# Shaping a minibinder against NrdH-redoxin

The binder covered a surface of Actinophytocola NrdH-redoxin formed by two helical segments and their adjoining loops, where hydrophobic side chains lay beside a histidine and an arginine.

Target sequence: MFTGDDQVQLFGADWCSDTRQITAWLTRHQVPFAAHDTSIEEVRTRAVEIAGGRTEIPVLVTPDGTVLVEPTPMELAATLAGLRRPRRTSRRECR

The 86-residue starting minibinder: GLRLEVEMVELGGRYIYLFEIESEKAPPGKYVEALVTVDKNNNVLEADLYDDAKELNASKEEIERAVTEILKKYGVNAEIKLAYNQ

A model of the two together, with the target as the first chain:
Amino acid sequence: MFTGDDQVQLFGADWCSDTRQITAWLTRHQVPFAAHDTSIEEVRTRAVEIAGGRTEIPVLVTPDGTVLVEPTPMELAATLAGLRRPRRTSRRECR
Amino acid sequence: GLRLEVEMVELGGRYIYLFEIESEKAPPGKYVEALVTVDKNNNVLEADLYDDAKELNASKEEIERAVTEILKKYGVNAEIKLAYNQ
């Protein structure tokens, strides 16, 4: 279903504030995307598969196939712009 | 004081300045993120702070001043007002 798409694919649910934030961010930055509602069980199952078994939402797939689970705004912007740098390039890892 | 790292990326015909902000007044490893989007003429279109300034033991105004000063080096001359967006 998502093979060859040139849009971001967003898997999430309206009740999730992180999903709403990411949706608003994509809209504000004029990034085309398709939303898939994980309140629908088949969609939820697909999102979990895409995320390698992780159940956290939102899950995003960028046009180049990069999978992001609960991305920060920094991670999302960098990935969409083609920058694949770690969020903490030299000094910091997960917090 | 505040330590800011900035990257600039082009997305959707606009420039996005990605800030990662730390403070020596906060626990090691604690940081906040800010994004400032401008058009090709350096008019500010949007400026958002994605974390609470209190996580750095700082005020929003302190962060706004620091971001403003850095962006002057890139030719963005507006006073940056950050909106909390989380």

All structures and outcomes here reflect a computer model's assessment of the interface, and none was measured experimentally.

The binder presented four strands to this surface, with L11 resting against target W25, V31 and L80. Each design was made from the best design so far. Residues belong to the binder unless marked as the target's.

## G12S and N85H

Together, the loop changes G12S and N85H increased predicted affinity. Glycine had only grazed target Q30, whereas serine hydrogen-bonded to the backbone of target H29. Position 85 remained marginal. The new bond may have helped, although neither change was tested alone. Both were kept.

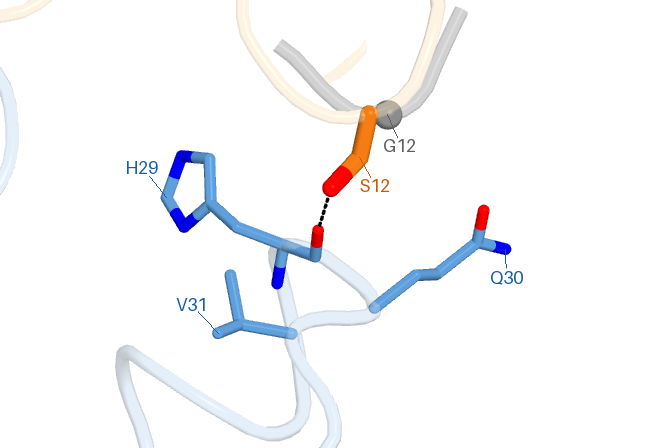
G12S beside target H29, Q30 and V31, with the old residue gray, the new one orange and the target's residues blue. In every panel, a dashed line is a polar contact in that particular model; the text follows the consensus of the predictions, so the two can differ.

## K54S

K54S left predicted affinity about the same. Neither lysine nor serine made steady contact with the target from this loop, and lysine stayed.

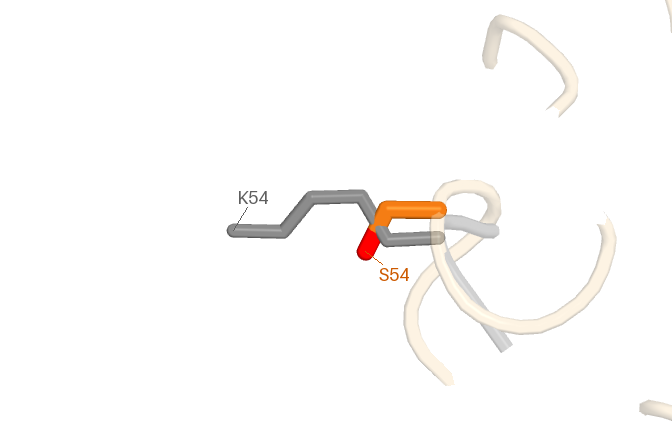
K54S, with no target residue close enough to draw.

## T37N

T37N was predicted to weaken binding greatly. On strand 3, threonine had hydrogen-bonded to target H29; with asparagine, the binder could not be placed reliably. Asparagine also forms hydrogen bonds, so threonine's shorter reach or its preference for strands probably mattered. The change was dropped.

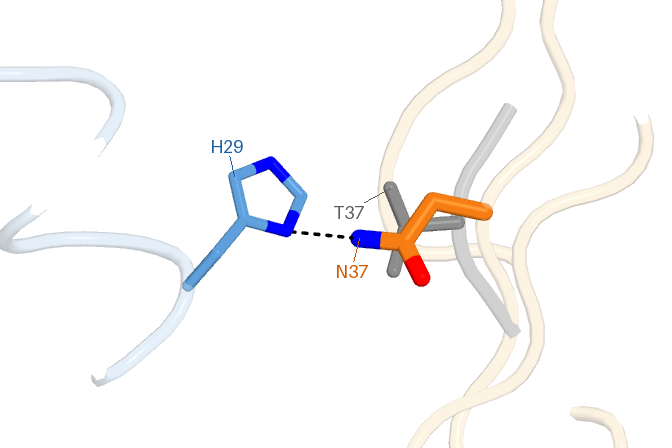
T37N beside target H29.

## Y31E

With Y31E, the design performed much as before in silico. The loop tyrosine had leaned against target R88, and glutamate formed a salt bridge with it instead. One contact apparently compensated for the other, and tyrosine was retained.

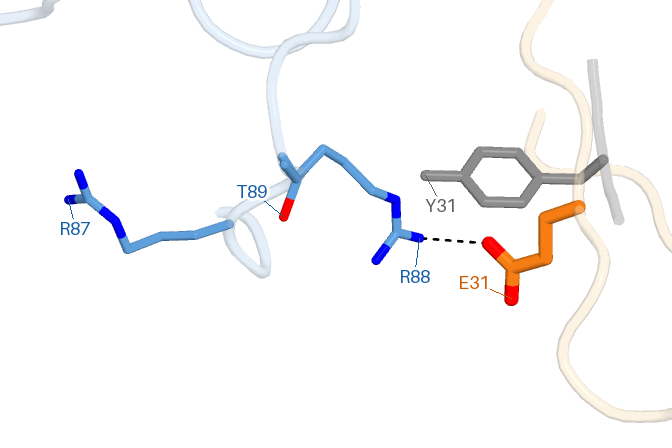
Y31E with target R87, R88 and T89.

## L35Q

L35Q was predicted to strengthen binding. Leucine on strand 3 had touched target P73 and M74. Glutamine hydrogen-bonded to target W25 and the backbone of target P73, while nearby E33 gained a bond to the backbone of target M74. The amide seems to have satisfied polar groups in an otherwise greasy patch, which leucine could not do. It was carried forward.

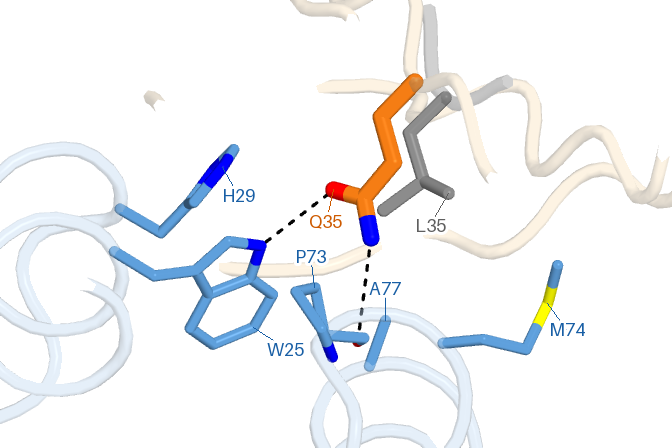
L35Q among target W25, H29, P73, M74 and A77.

## V32S

V32S made little difference to predicted affinity. Although position 32 lay on strand 3, neither side chain engaged the target steadily, consistent with the alternating directions of side chains along a strand. Valine stayed.

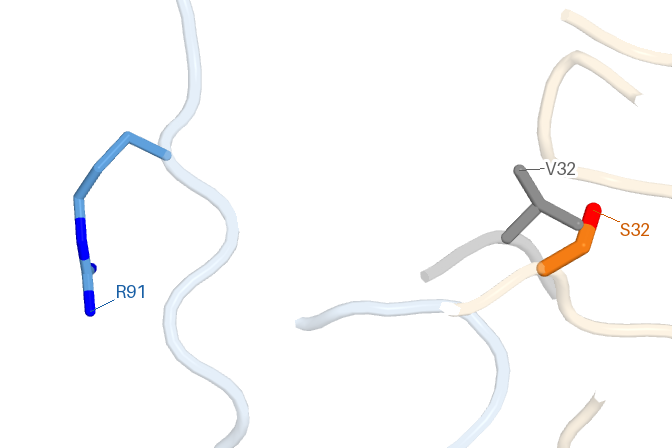
V32S with target R91.

## L11F, E22K, D48G and E55D

Predicted affinity decreased sharply with L11F, E22K, D48G and E55D, and all were discarded. L11 had occupied the hydrophobic patch around target W25, while E22 and D48 had formed salt bridges with target R88 and R28, respectively. Loop residue E55 had no steady partner. No dependable complex emerged, so crowding by phenylalanine and the loss of acidic groups both remained possible causes.

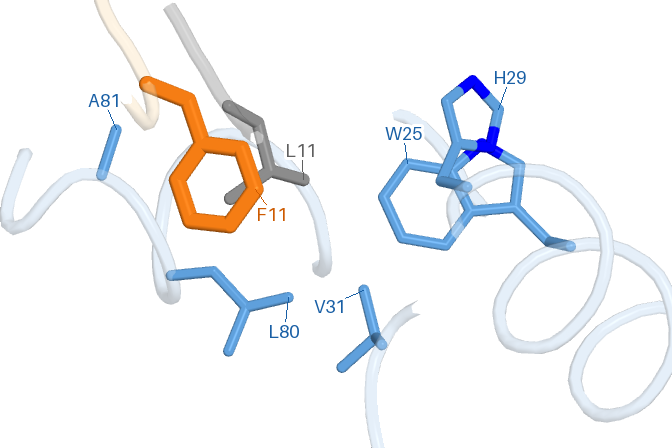
L11F among target W25, H29, V31, L80 and A81.

## V9W and Q35I

The design with V9W and Q35I greatly underperformed in silico and was set aside. Its position on the target was uncertain. Tryptophan may have been too large where V9, on strand 1, had met target A81, and isoleucine could not supply glutamine's hydrogen bonds. Either change could have been responsible.

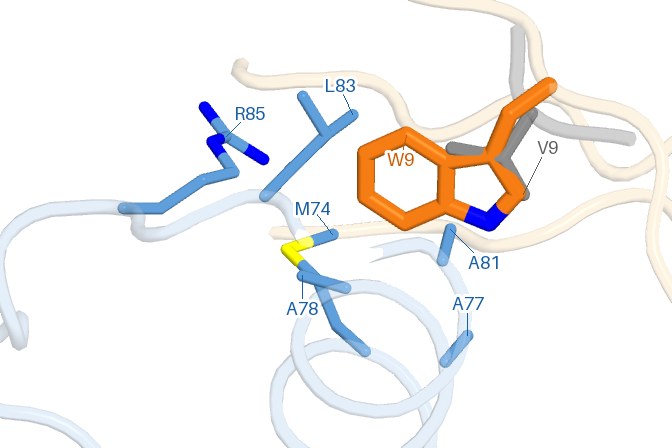
V9W near target A77, A81 and L83.

## E22R

E22R had no appreciable effect on predicted binding and was not kept. Reversing this charge on strand 2 removed the salt bridge to target R88, suggesting that the bridge was dispensable and that its loss alone did not explain the result of the design containing E22K.

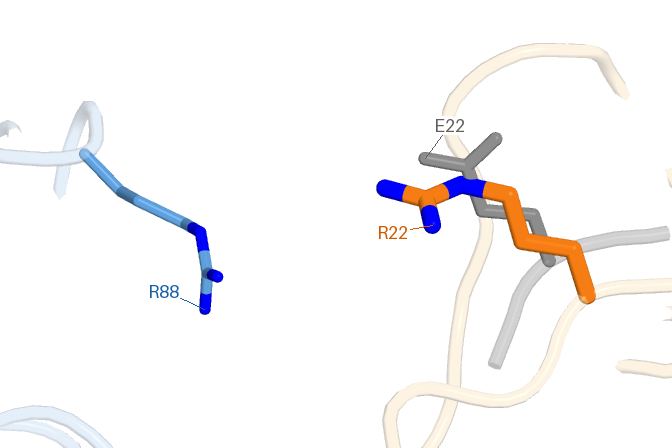
E22R beside target R88.

## E10Q and Q35F

Combining E10Q with Q35F greatly decreased predicted affinity. E10 on strand 1 had only brushed target A81, whereas Q35 had hydrogen-bonded to target W25 and P73. The bulky, nonpolar ring was therefore the likelier cause, but the changes were not separated and no reliable arrangement was found. Both were dropped.

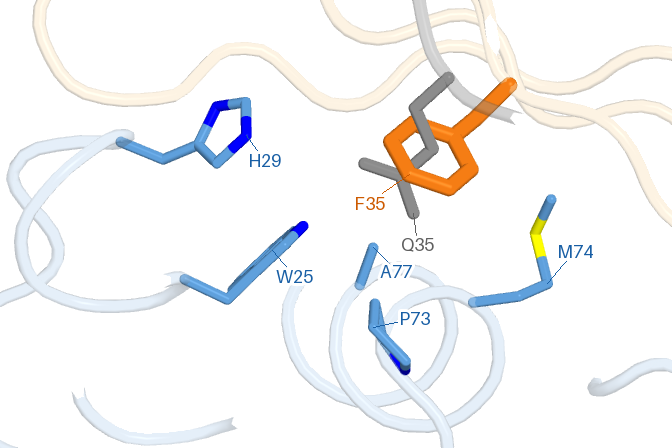
Q35F among target W25, H29, P73, M74 and A77.

## Y31A and E33L

With Y31A and E33L, the design was predicted to bind far more weakly, and it had no convincing placement. Alanine removed the ring that had met target R88, and leucine lacked the carboxylate of E33, which had bonded to the backbone of target M74. Since position 31 had tolerated glutamate, suspicion fell mainly on E33L. Neither change was kept.

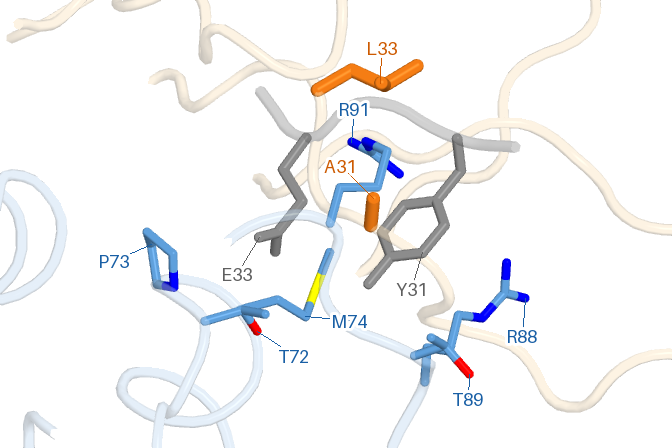
E33L and Y31A laid onto the earlier design's pose, near target P73, M74 and R88.

## I16Y

I16Y caused a large decrease in predicted affinity. Isoleucine on strand 2 had rested against target H29. Tyrosine left the complex poorly defined, perhaps because its long ring did not fit there. Isoleucine stayed.

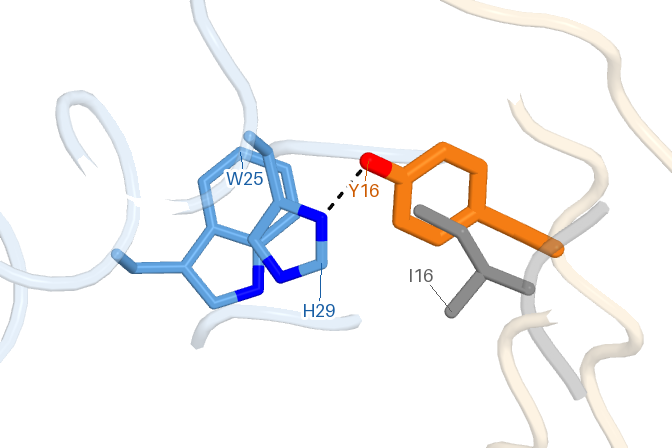
I16Y beside target W25 and H29.

## D51P

D51P roughly matched the best design so far in silico. Neither loop residue held a steady target contact. The binder shifted, bringing H85 against target R28 and separating E20 from target M74, possibly an even trade. Proline was not adopted.

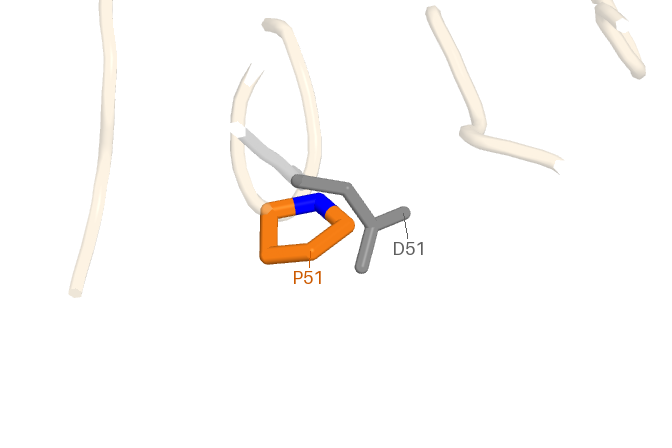
D51P, with the old binder laid onto the new pose and no target residue close enough to draw.

## E46H

The E46H design was predicted to bind more tightly. Glutamate on strand 4 had formed a salt bridge with target R28; histidine lay against both target R28 and H29. That broader contact apparently outweighed losing the bridge and a hydrogen bond from Y50 to target R28. Histidine was carried forward.

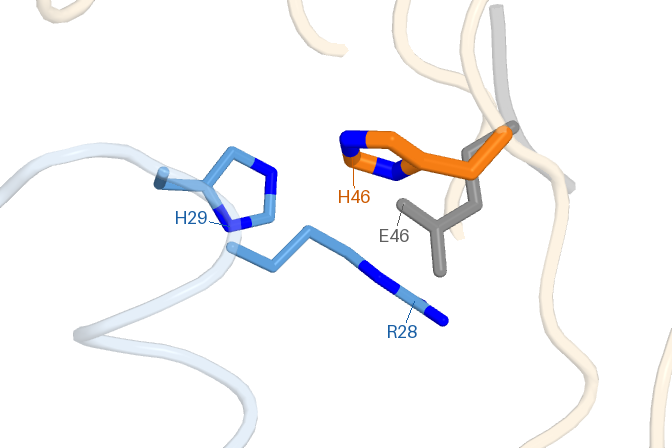
E46H beside target R28 and H29.

## R14W and I16S

R14W and I16S, both on strand 2, were predicted to weaken binding substantially. Tryptophan settled against target H29 and Q30, where arginine had made little contact, but serine scarcely reached target H29. Despite new contacts from T37 and H46, the bonds from E33 and Q35 to the target backbone disappeared. The pair may have favored one helical segment at the other's expense, and it was discarded.

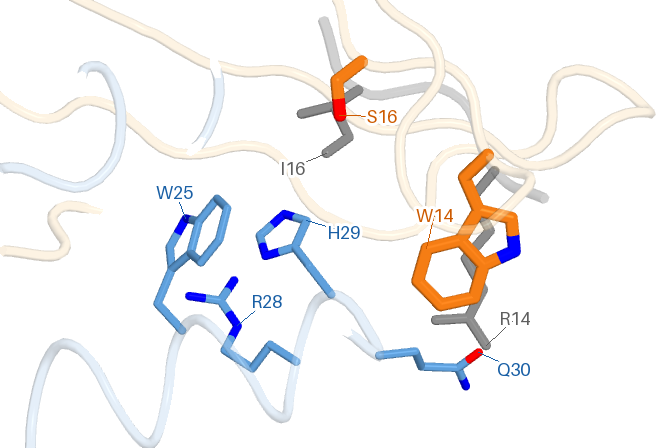
R14W and I16S with target W25, R28, H29 and Q30.

## E7G and D51E

Predicted affinity held steady with E7G and D51E. On strand 1, glycine gave up contact with target L83 and a salt bridge to target R85, while the longer acid at position 51 reached target R92. The effects may have cancelled, or both may have been small. Neither change was retained.

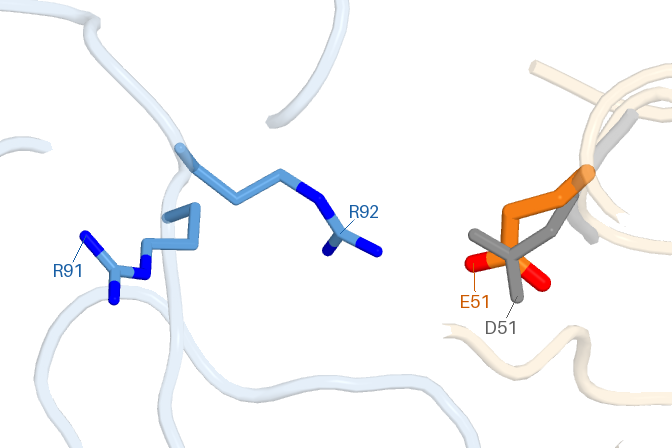
D51E with target R91 and R92.

## E7D, S12M, V38T and A83E

The combination of E7D, S12M, V38T and A83E outperformed the best design so far in silico, and all were kept. Methionine lay against target Q30, replacing serine's bond to target H29. Position 7 lost its contacts, and positions 38 and 83 had no steady ones before or after. Elsewhere, D48 drew against target R28, while Y50 met target W25 and regained its bond to target R28. These gains may explain the result, but no single change could be credited.

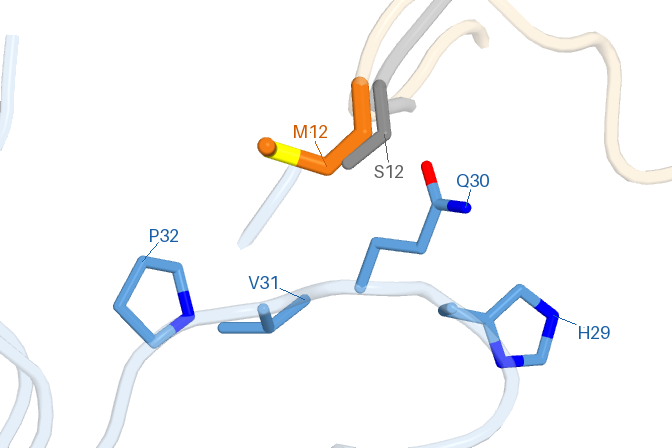
S12M beside target H29, Q30, V31 and P32.

## H46E, D48E, Y50F and H85N

Predicted affinity decreased with H46E, D48E, Y50F and H85N. Position 46 lost contact with target H29, and phenylalanine, lacking a hydroxyl, lost tyrosine's bond to target R28. E48 kept its salt bridge and bonded to target H29 as T37 ceased to, while N85 touched target R28. Reversing E46H plausibly contributed, given its earlier effect alone. The set was dropped.

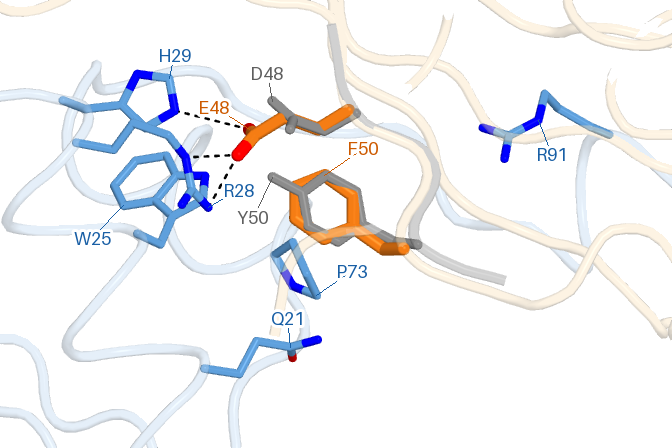
Y50F and D48E among target Q21, W25, R28, H29, P73 and R91.

## M12R, G29S, N41D and H85N

The loop changes M12R, G29S, N41D and H85N underperformed in silico and were not kept. Arginine reached beyond methionine's contact, touching target V31 and P32 and bonding to the backbone of target Q30. The other changed residues made little or no contact. However, D48 and Y50 loosened their hold on target R28, and D51 lost a salt bridge to target R91, perhaps outweighing the local gain.

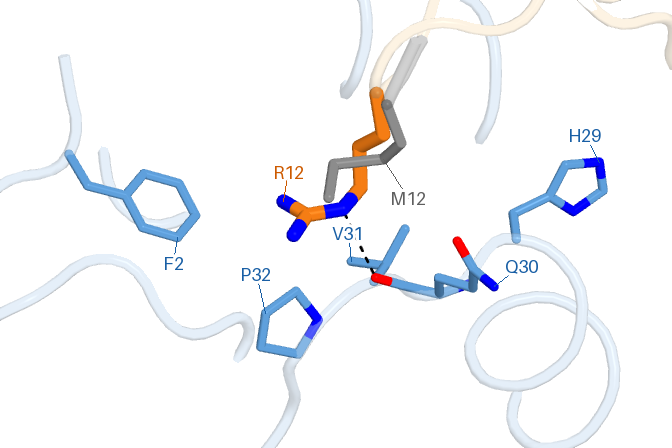
M12R with target F2, H29, Q30, V31 and P32.

## The resulting design

The best design overall carried E7D, G12M, L35Q, V38T, E46H, A83E and N85H. It was predicted to bind far more tightly than the starting design, with a confidently modelled interface.

Its sequence: GLRLEVDMVELMGRYIYLFEIESEKAPPGKYVEAQVTTDKNNNVLHADLYDDAKELNASKEEIERAVTEILKKYGVNAEIKLEYHQ

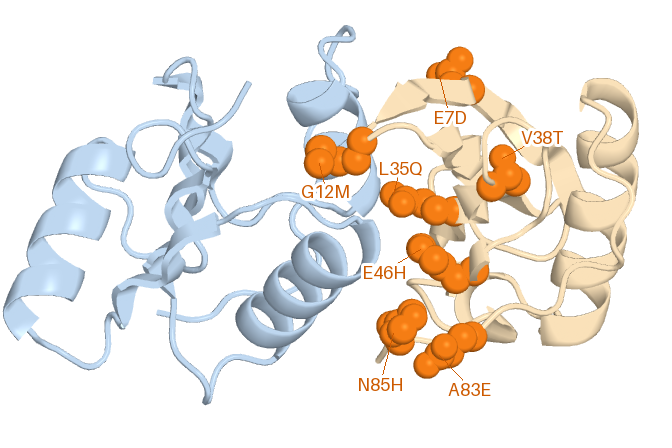
The whole complex, with the target pale blue, the binder pale orange and side chains that differ from the start as orange spheres.

## What this target wants from a binder

The predictions favored a sheet combining hydrophobic contact with well-placed hydrogen bonds. Aliphatic V9, L11 and L18 covered the target's nonpolar surface, including W25, M74, L80 and A81. Beside them, glutamine at 35 and glutamate at 33 bonded to the backbone of target P73 and M74, with glutamine also reaching target W25.

Target H29 was best served by isoleucine at 16, threonine at 37 and histidine at 46. Target R28 was met by an acid at 48 and tyrosine at 50, although these were only tested in combined changes.

The predictions argued against tyrosine at 16 and asparagine at 37 and, less directly, against aromatic bulk at 9, 11 or 35, serine at 16 and leucine at 33. Rearranging salt bridges to the target's arginine-rich tail generally mattered little compared with preserving the fit around target W25, R28, H29 and P73.